# Reading a Nanobody Interface on a Cupin Protein, Substitution by Substitution

## The target and the binder

The target is a cupin type-2 domain-containing protein from an unclassified member of the Nitrospirota; the sequence shown may be only one domain of it. Cupins are a large family of proteins built around a small β-barrel.

Target sequence: MYRRLFNIKEILEKMPSQANRIVLFADEYTMASLWRLGPGEEIYPHQHPGSDDVWVVLKGEGEYWMEKDTSPCKLSEGMVALAPARHAHGVRNTGKESLVFVSMTAPQPADIEPVDGLANKAPKKK

The binder is a nanobody, a single antibody domain that usually meets its target through three variable loops, CDR1, CDR2 and CDR3. Residues in both chains are numbered sequentially along the sequence shown.

Starting binder sequence: QVQLVQSGGGLVQAGGSLRLSCAASVRFNSNIDLGWYRQAPGKQRELVADISGGDIPNYADSGKGRFTISRDNAKNTVYLQMNRLKPEDTAVYYCHAMNFMYNIYYAWGQGTQVTVSS

Structure prediction before any mutation:
């Protein structure tokens, strides 16, 4: 029997405050993950050749990057972001607190391809 | 290019145990997520276990309580300990690595057959 209920608050208590991802579940159709990014941390722009990626923002704020030559948009608590297959997406935590969201990718498998050269994004140094 | 090389696997009787290993060509760090997936004949690949860069393990229900994922960053290796194996655990098992920070990449291991006889 697959686990079908997940308590995000309990899971977050175990996650480090630095960039982290925990897979909630994955089956033959869908993968769902919980993401936590600390201030200034990023998910590098990428695309999924055959899958949609849906983010539901639970806490915090960031800049959401889309296709080349588009301005980044504010992504914040309560928003849902859709990256259709082959569409670039990435995010930077621009807040002072954790940026927390659930991502859902479907169908599986969701391959990942980086997307370089987004107009409004400069490389970040670690 | 990140390369993942798997070892372990094989044939085992139901109730037995196996330990799968997956060694990487790059040093693991706190930004690398590691996982084990499996694919049975005629099915799509499914998650078995995942361990974040913060060393937080997560298990699919099919192996929860029986399987343990762990990582050894000094050896650049991730492990899957599988106990109390059942015939329905028969599949090809794949390790997976993903870095989602500045230098995004992913890699799959070559696959390791696990066969559990009744």
């Amino acid at each position: 029997m697959y686990r079908r209920l997940f308590n995000i608050k309990e899971i977050l208590e175990k996650m480090p405050s630095q960039a982290n991802r925990i897979v909630l579940f994955a089956d033959e159709y869908t993968m769902a993950s919980l993401w936590r990014l600390g201030p200034g941390e990023e998910i590098y722009p990428h695309q999924h050749p055959g899958s949609d990626d849906v983010w539901v923002v639970l806490k915090g704020e960031g800049e959401y990057w889309m296709e080349k030559d588009t301005s980044p948009c504010k992504l914040s608590e309560g928003m849902v972001a859709l990256a259709p297959a082959r569409h670039a997406h990435g995010v930077r935590n621009t807040g002072k607190e954790s940026l927390v969201f659930v991502s859902m990718t479907a169908p599986q498998p969701a391959d990942i391809e980086p997307v370089d050269g987004l107009a409004n994004k400069a490389p970040k140094k670690k | 290019q990140v390369q993942l090389v798997q070892s372990g696997g094989g044939l085992v009787q139901a109730g037995g145990s196996l330990r799968l290993s997956c060694a990487a060509s790059v040093r693991f760090n706190s930004n690398i997520d590691l996982g084990w997936y499996r694919q049975a004949p005629g099915k799509q690949r499914e998650l078995v276990a995942d361990i974040s860069g913060g060393d937080i393990p997560n298990y699919a229900d099919s192996g929860k309580g029986r399987f343990t994922i762990s990582r050894d960053n000094a050896k650049n290796t991730v492990y899957l300990q599988m106990n109390r194996l059942k015939p329905e655990d028969t599949a090809v098992y794949y390790c997976h690595a993903m870095n989602f920070m500045y230098n995004i990449y992913y890699a799959w291991g070559q696959g390791t057959q696990v066969t559990v006889s009744s």

The target site considered here is mostly strand, with loops around it. It mixes greasy residues (Ile22, Val23, Trp35, Leu37, Ile43, Ile112) with charged ones (Arg21, Glu41, Glu42, Asp111). All structures and binding outcomes here are computed from models; none is measured. The starting binder has no reliably predicted placement on the target, so its contacts are unknown. It serves as the first running best.

## Ile56→Thr with Tyr102→Phe

Problem: Ile56 sits in the binder's CDR2 and Tyr102 in its CDR3. Does making Ile56→Thr and Tyr102→Phe together make this binder a better binder?

Solution: No, a worse one, by prediction. The starting binder stays the running best. Thr is more polar than Ile, and Phe lacks the hydroxyl of Tyr, but neither model places the binder reliably. The contacts therefore can't explain the drop or divide it between the two substitutions.

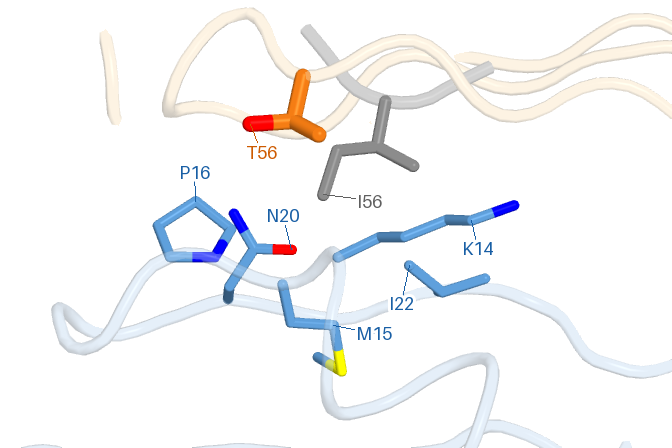
Close-up of Ile56→Thr near the target's Lys14, Met15, Pro16, Asn20 and Ile22, with the old side chain gray, the new one orange and the target's residues blue. Only one of the repeated predictions is pictured each time, with dashes for its possible hydrogen bonds; the description keeps to bonds found in a majority of the models.

## Tyr106→Asp

Problem: Tyr106 lies late in the binder's CDR3. I was wondering whether you might tell me if the Tyr106→Asp change makes this binder a weaker binder of the target.

Solution: Yes, a weaker binder, according to the prediction, and the running best is unchanged. The substitution trades a large aromatic side chain for a small, negatively charged one. Losing the ring may be costly, but with no dependable placement before or after, that remains a guess.

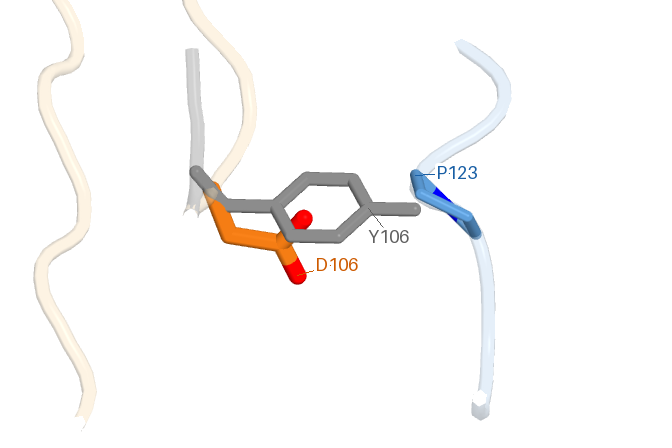
Close-up of Tyr106→Asp, with the old binder laid onto the new pose, near the target's Pro123.

## Gly53→Asn with Tyr102→His

Problem: Gly53 is in the binder's CDR2, and Tyr102 is in CDR3. Categorise Gly53→Asn plus Tyr102→His: affinity-enhancing, affinity-reducing, or affinity-neutral.

Solution: Affinity-reducing, as predicted, so the starting binder is kept. Asn gives position 53 a polar side chain where Gly has none, and His is smaller and more polar than Tyr. Neither model shows contacts that can be trusted, so the cause stays open.

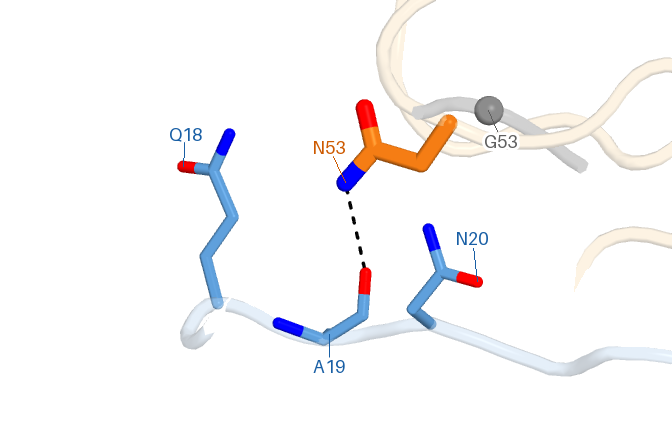
Close-up of Gly53→Asn near the target's Gln18, Ala19 and Asn20.

## Met98→Ile with Tyr102→Val

Problem: Both positions belong to the binder's CDR3. Does the pair Met98→Ile and Tyr102→Val reduce binding to the target?

Solution: Yes, the models expect it to reduce binding, and the running best stands. Tyr102→Val removes both an aromatic ring and a hydroxyl, while Met98→Ile exchanges one greasy side chain for another. The structures are too uncertain to say which matters.

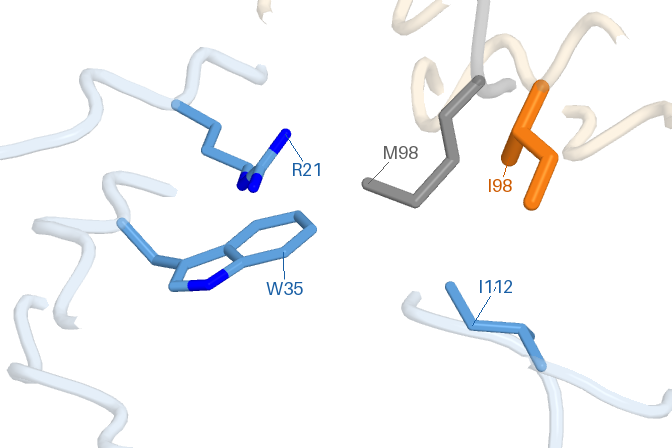
Close-up of Met98→Ile near the target's Arg21, Trp35 and Ile112.

## Met101→Phe

Problem: Met101 is in the middle of the binder's CDR3. I'm deciding whether to order the Met101→Phe variant of this binder. Does it bind the target better or worse than the running best?

Solution: Better; binding is predicted to improve, and Phe101 is carried forward. Nothing reliable is known of Met101's contacts. In the new model, Phe101 lies against the target's Ala19, Asn20, Trp35, Leu37 and Ile43. A plausible reason is that a flat, greasy ring suits this largely hydrophobic patch.

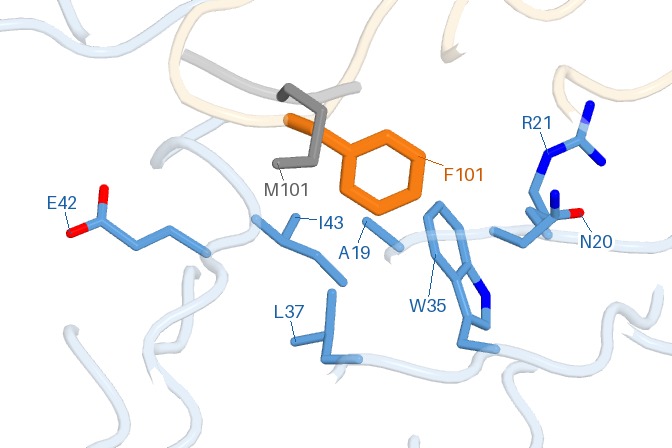
Close-up of Met101→Phe near the target's Ala19, Asn20, Arg21, Trp35, Leu37, Glu42 and Ile43.

## Ile56→Thr

Problem: This CDR2 substitution now stands alone, in the binder that carries Phe101. I'm worried Ile56→Thr might wreck binding. Should I be?

Solution: Yes, binding is predicted to worsen, so Ile56 stays. In the running best, Ile56 rests against the target's Ile22. The Thr56 variant has no dependable placement, so no replacement contact can be named. Thr is more polar than Ile, which probably makes it a poorer partner for a greasy neighbor.

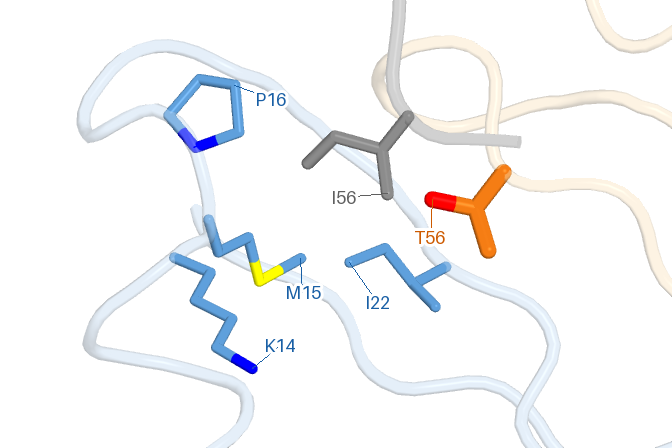
Close-up of Ile56→Thr, in the binder carrying Phe101, near the target's Lys14, Met15, Pro16 and Ile22.

## Phe101→Leu with Ile104→Gln

Problem: Both positions are in the binder's CDR3. Does pairing Phe101→Leu with Ile104→Gln make this binder a better binder?

Solution: No, a much worse one, by prediction; both original residues are kept. Phe101 covers the target's Ala19, Asn20, Trp35, Leu37 and Ile43, while Ile104 touches Tyr44, His46 and Pro114. The variant has no trustworthy placement in which to find either set. Losing a ring at 101 and adding polarity at 104 could both hurt, and the pair can't be separated.

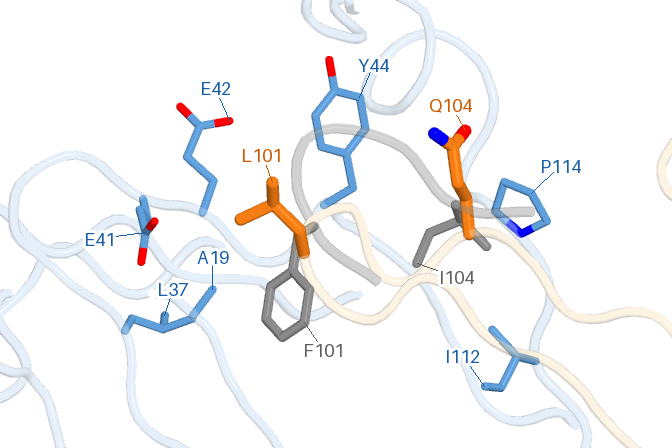
Close-up of Phe101→Leu and Ile104→Gln near the target's Ala19, Leu37, Glu41, Glu42, Tyr44, Ile112 and Pro114.

## Tyr106→Phe

Problem: Position 106, late in the binder's CDR3, is varied again. Could you tell me whether the Tyr106→Phe change makes this binder a weaker binder of the target?

Solution: Not weaker, just about equivalent in the prediction. The substitution is not carried forward. Tyr106 leans on the target's Ile112, and Phe106 keeps only a light touch there. The binder's Leu47 also loses its contact with the target's Ala26. Since binding is expected to hold, the Tyr hydroxyl seems to matter little in this context.

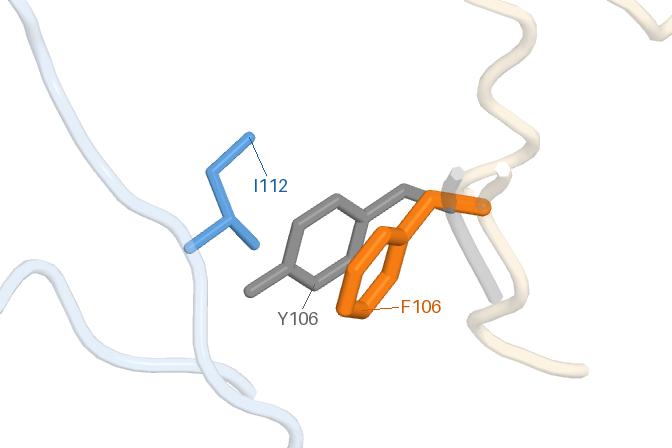
Close-up of Tyr106→Phe near the target's Ile112.

## Phe100→Leu

Problem: Phe100 is in the binder's CDR3, next to Phe101. Categorise Phe100→Leu: affinity-enhancing, affinity-reducing, or affinity-neutral.

Solution: Affinity-enhancing, and by a large margin, in the prediction. Leu100 joins the running best. Phe100 contacts the target's Trp35, His46 and Ile112; Leu100 keeps the last two and exchanges Trp35 for Ile43. The backbone hydrogen bond between position 100 and the target's Tyr44 survives. Elsewhere, the binder's Met98 now reaches Arg21 and Tyr102 hydrogen-bonds to Glu41. The smaller Leu may simply fit better, though these contacts don't fully account for so large a gain.

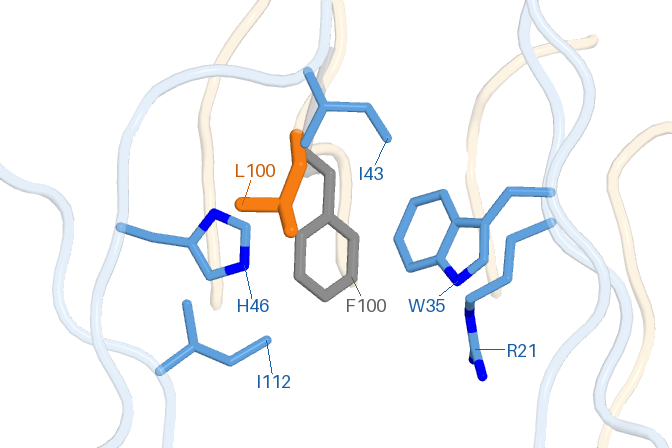
Close-up of Phe100→Leu near the target's Arg21, Trp35, Ile43, His46 and Ile112.

## Asp33→Trp with Phe101→Tyr

Problem: Asp33 sits in the binder's CDR1 and Phe101 in its CDR3. Does combining Asp33→Trp with Phe101→Tyr reduce binding to the target?

Solution: Yes, it is predicted to reduce it greatly, and neither substitution is kept. Asp33 forms a salt bridge with the target's Arg21, which an uncharged Trp cannot do. Phe101→Tyr adds a hydroxyl to a ring that lies on a mostly greasy patch. The variant's placement is unreliable, and the two effects can't be told apart.

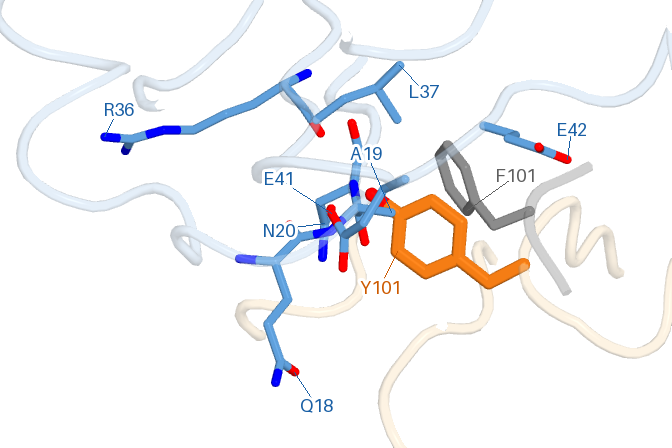
Close-up of Phe101→Tyr, with the variant laid onto the earlier design's pose, near the target's Gln18, Ala19, Asn20, Arg36, Leu37, Glu41 and Glu42.

## Gly54→Asn with Tyr102→Lys

Problem: Gly54 is in the binder's CDR2, Tyr102 in its CDR3. I'm deciding whether to order the variant with Gly54→Asn and Tyr102→Lys. Does it bind the target better or worse than the running best?

Solution: Worse; binding is predicted to drop sharply, so both are rejected. Gly54 only grazes the target's Pro16 and Asn20, whereas Asn54 contacts Ile22 and Val23 and hydrogen-bonds to Val23's backbone. Tyr102, however, gives up its hydrogen bond to Glu41, and Lys102 has just a faint contact with Glu42. The whole binder shifts, and Asp50, Ile56 and Asn58 lose their contacts with Val23 or Ile22. The new contacts apparently don't repay those losses.

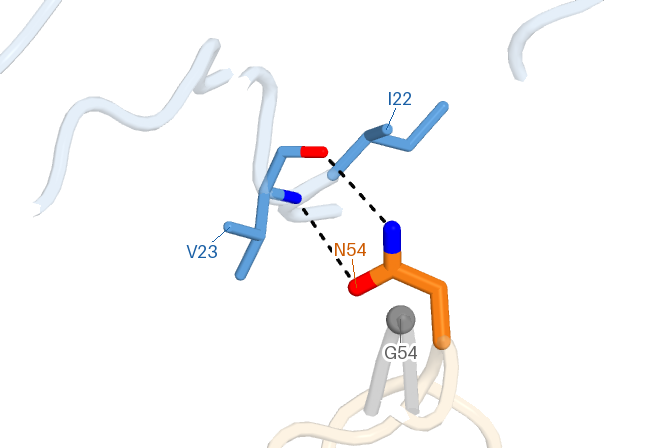
Close-up of Gly54→Asn, with the old binder laid onto the new pose, near the target's Ile22 and Val23.

## Asn31→Ile with Phe101→His

Problem: Asn31 belongs to the binder's CDR1, and Phe101 to CDR3. I'm worried that Asn31→Ile and Phe101→His together might wreck binding. Should I be?

Solution: Yes, binding is predicted to become far worse, and the running best is unchanged. Asn31 hydrogen-bonds to the backbone of the target's Ala19; Ile31 cannot, and finds no lasting contact. His101 keeps Ala19 and gains a hydrogen bond to Glu42's backbone, but loses Asn20, Trp35, Leu37 and Ile43. The more polar His probably suits that patch less well, though Asn31→Ile may share the blame.

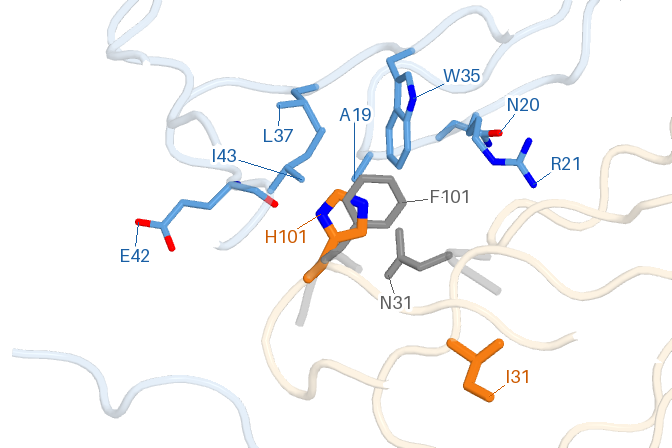
Close-up of Asn31→Ile and Phe101→His near the target's Ala19, Asn20, Arg21, Trp35, Leu37, Glu42 and Ile43.

## Asp33→Gln with Phe101→Val

Problem: The same CDR1 and CDR3 positions, 33 and 101, take different residues. Does Asp33→Gln with Phe101→Val make this binder a better binder?

Solution: No, a far worse one, by prediction, so Asp33 and Phe101 remain. Gln33 still touches the target's Arg21 and hydrogen-bonds to it, but without a charge it forms no salt bridge. Val101 reaches only Ala19 and Trp35, which fits its smaller size. The binder's Asp50 also loses Val23, and Tyr106 loses a hydrogen bond to Asp111. The shares of the two substitutions are unknown.

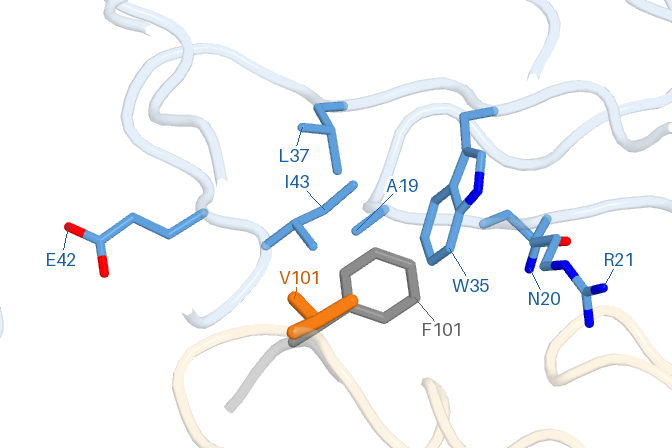
Close-up of Phe101→Val near the target's Ala19, Asn20, Arg21, Trp35, Leu37, Glu42 and Ile43.

## Gly54→Tyr with Ile104→Val

Problem: Gly54 lies in the binder's CDR2 and Ile104 in its CDR3. Could you tell me whether changing Gly54→Tyr and Ile104→Val makes this binder a weaker binder of the target?

Solution: Not weaker; stronger, in fact, by prediction. Both substitutions are carried forward. Tyr54 turns Gly54's faint touch on the target's Pro16 and Asn20 into full contact, and Val104 keeps Tyr44 while adding Pro114. Leu100 also reaches Trp35. There are costs: Asn31 and Tyr102 lose their hydrogen bonds to Ala19's backbone and Glu41, and Lys64 comes near the like-charged Arg3. The added contact surface presumably outweighs them, but neither substitution can claim the gain.

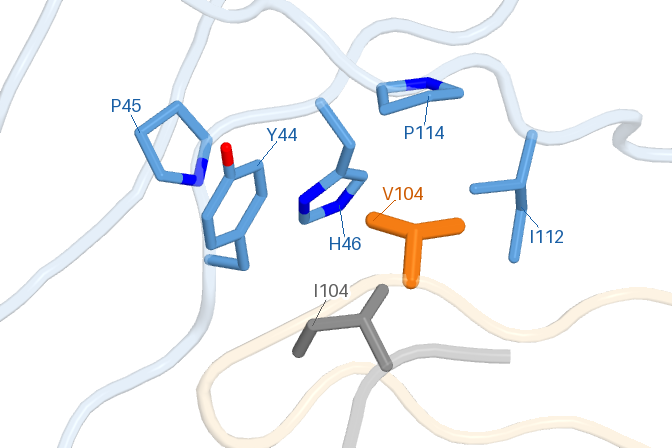
Close-up of Ile104→Val near the target's Tyr44, Pro45, His46, Ile112 and Pro114.

## Asn58→Ala with Met98→Phe

Problem: Asn58 is in the binder's CDR2 and Met98 in its CDR3. Categorise Asn58→Ala plus Met98→Phe: affinity-enhancing, affinity-reducing, or affinity-neutral.

Solution: Affinity-enhancing, as predicted, and both join the running best. Ala58 keeps Asn58's contact with the target's Val23. Phe98 holds on to Arg21 and Ile112 and adds Trp35, where its greasy ring is probably welcome. The binder's Leu47 gains Met31, while Tyr106 loses a hydrogen bond to Ala110's backbone. The pair is untested separately, so credit stays shared.

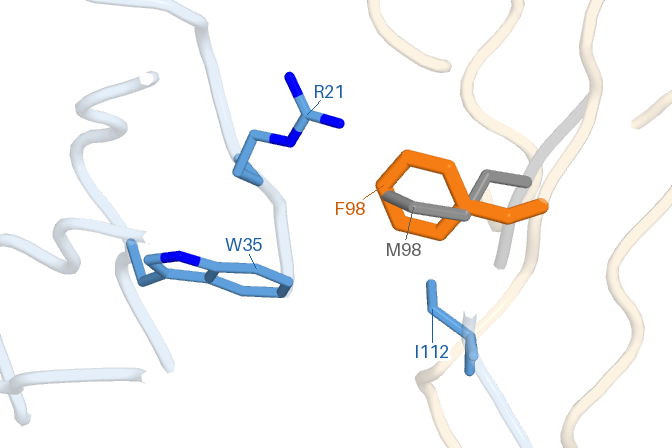
Close-up of Met98→Phe near the target's Arg21, Trp35 and Ile112.

## Leu34→Met with Ile56→Leu

Problem: Leu34 is in the binder's CDR1 and Ile56 in its CDR2. Does making Leu34→Met and Ile56→Leu together reduce binding to the target?

Solution: No, binding is predicted to hold at about the same level, and the pair is not carried forward. Position 34 has no lasting target contact with either residue. Leu56 keeps Ile56's contact with the target's Ile22 and adds Lys14 and Met15, without a predicted benefit. Ile and Leu are similarly greasy, which may be why the swap is tolerated.

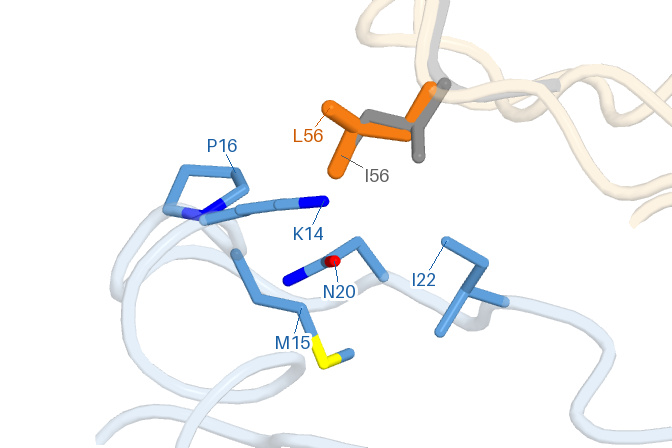
Close-up of Ile56→Leu near the target's Lys14, Met15, Pro16, Asn20 and Ile22.

## The overall best

The overall best is the binder carrying Tyr54, Ala58, Phe98, Leu100, Phe101 and Val104. It is predicted to bind far better than the starting design, and its modelled placement is confident.

Final binder sequence: QVQLVQSGGGLVQAGGSLRLSCAASVRFNSNIDLGWYRQAPGKQRELVADISGYDIPAYADSGKGRFTISRDNAKNTVYLQMNRLKPEDTAVYYCHAFNLFYNVYYAWGQGTQVTVSS

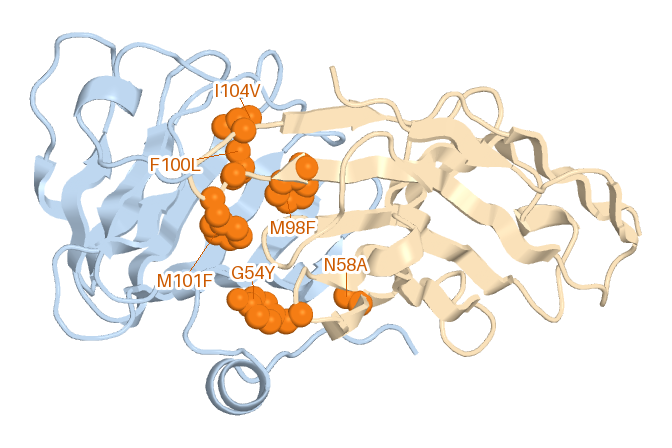
The whole final complex, with the target pale blue, the binder pale orange and the side chains that differ from the start shown as orange spheres.

## What this target wants from a binder

The predictions favor a greasy CDR3 center. Position 101 wants Phe: it improves on Met, while Leu, Tyr, His and Val all appear in much worse variants, though always beside another substitution. Position 100 wants Leu rather than Phe, the clearest single gain. Phe at 98 and Val at 104 look suitable, but each arrived with a partner. Gln at 104 is best avoided, with the same caution.

In CDR2, position 56 wants a greasy side chain: Ile serves, Leu seems equivalent, and Thr is worse even alone. Tyr54 offers useful contact with Pro16 and Asn20, and a small Ala is enough at 58.

Arg21 calls for negative charge. Asp33 and Asp50 both form salt bridges with it in the final model. Replacing Asp33 with Trp or Gln accompanies large predicted losses, although position 101 changed each time.

At 106, keep an aromatic residue: Phe roughly matches Tyr, whereas Asp is worse. Tyr102 is also worth keeping, since no replacement tried there appears in an improved variant, though none was tested alone. Above all, the predictions advise against putting polar side chains on the greasy patch or giving up the charge that faces Arg21.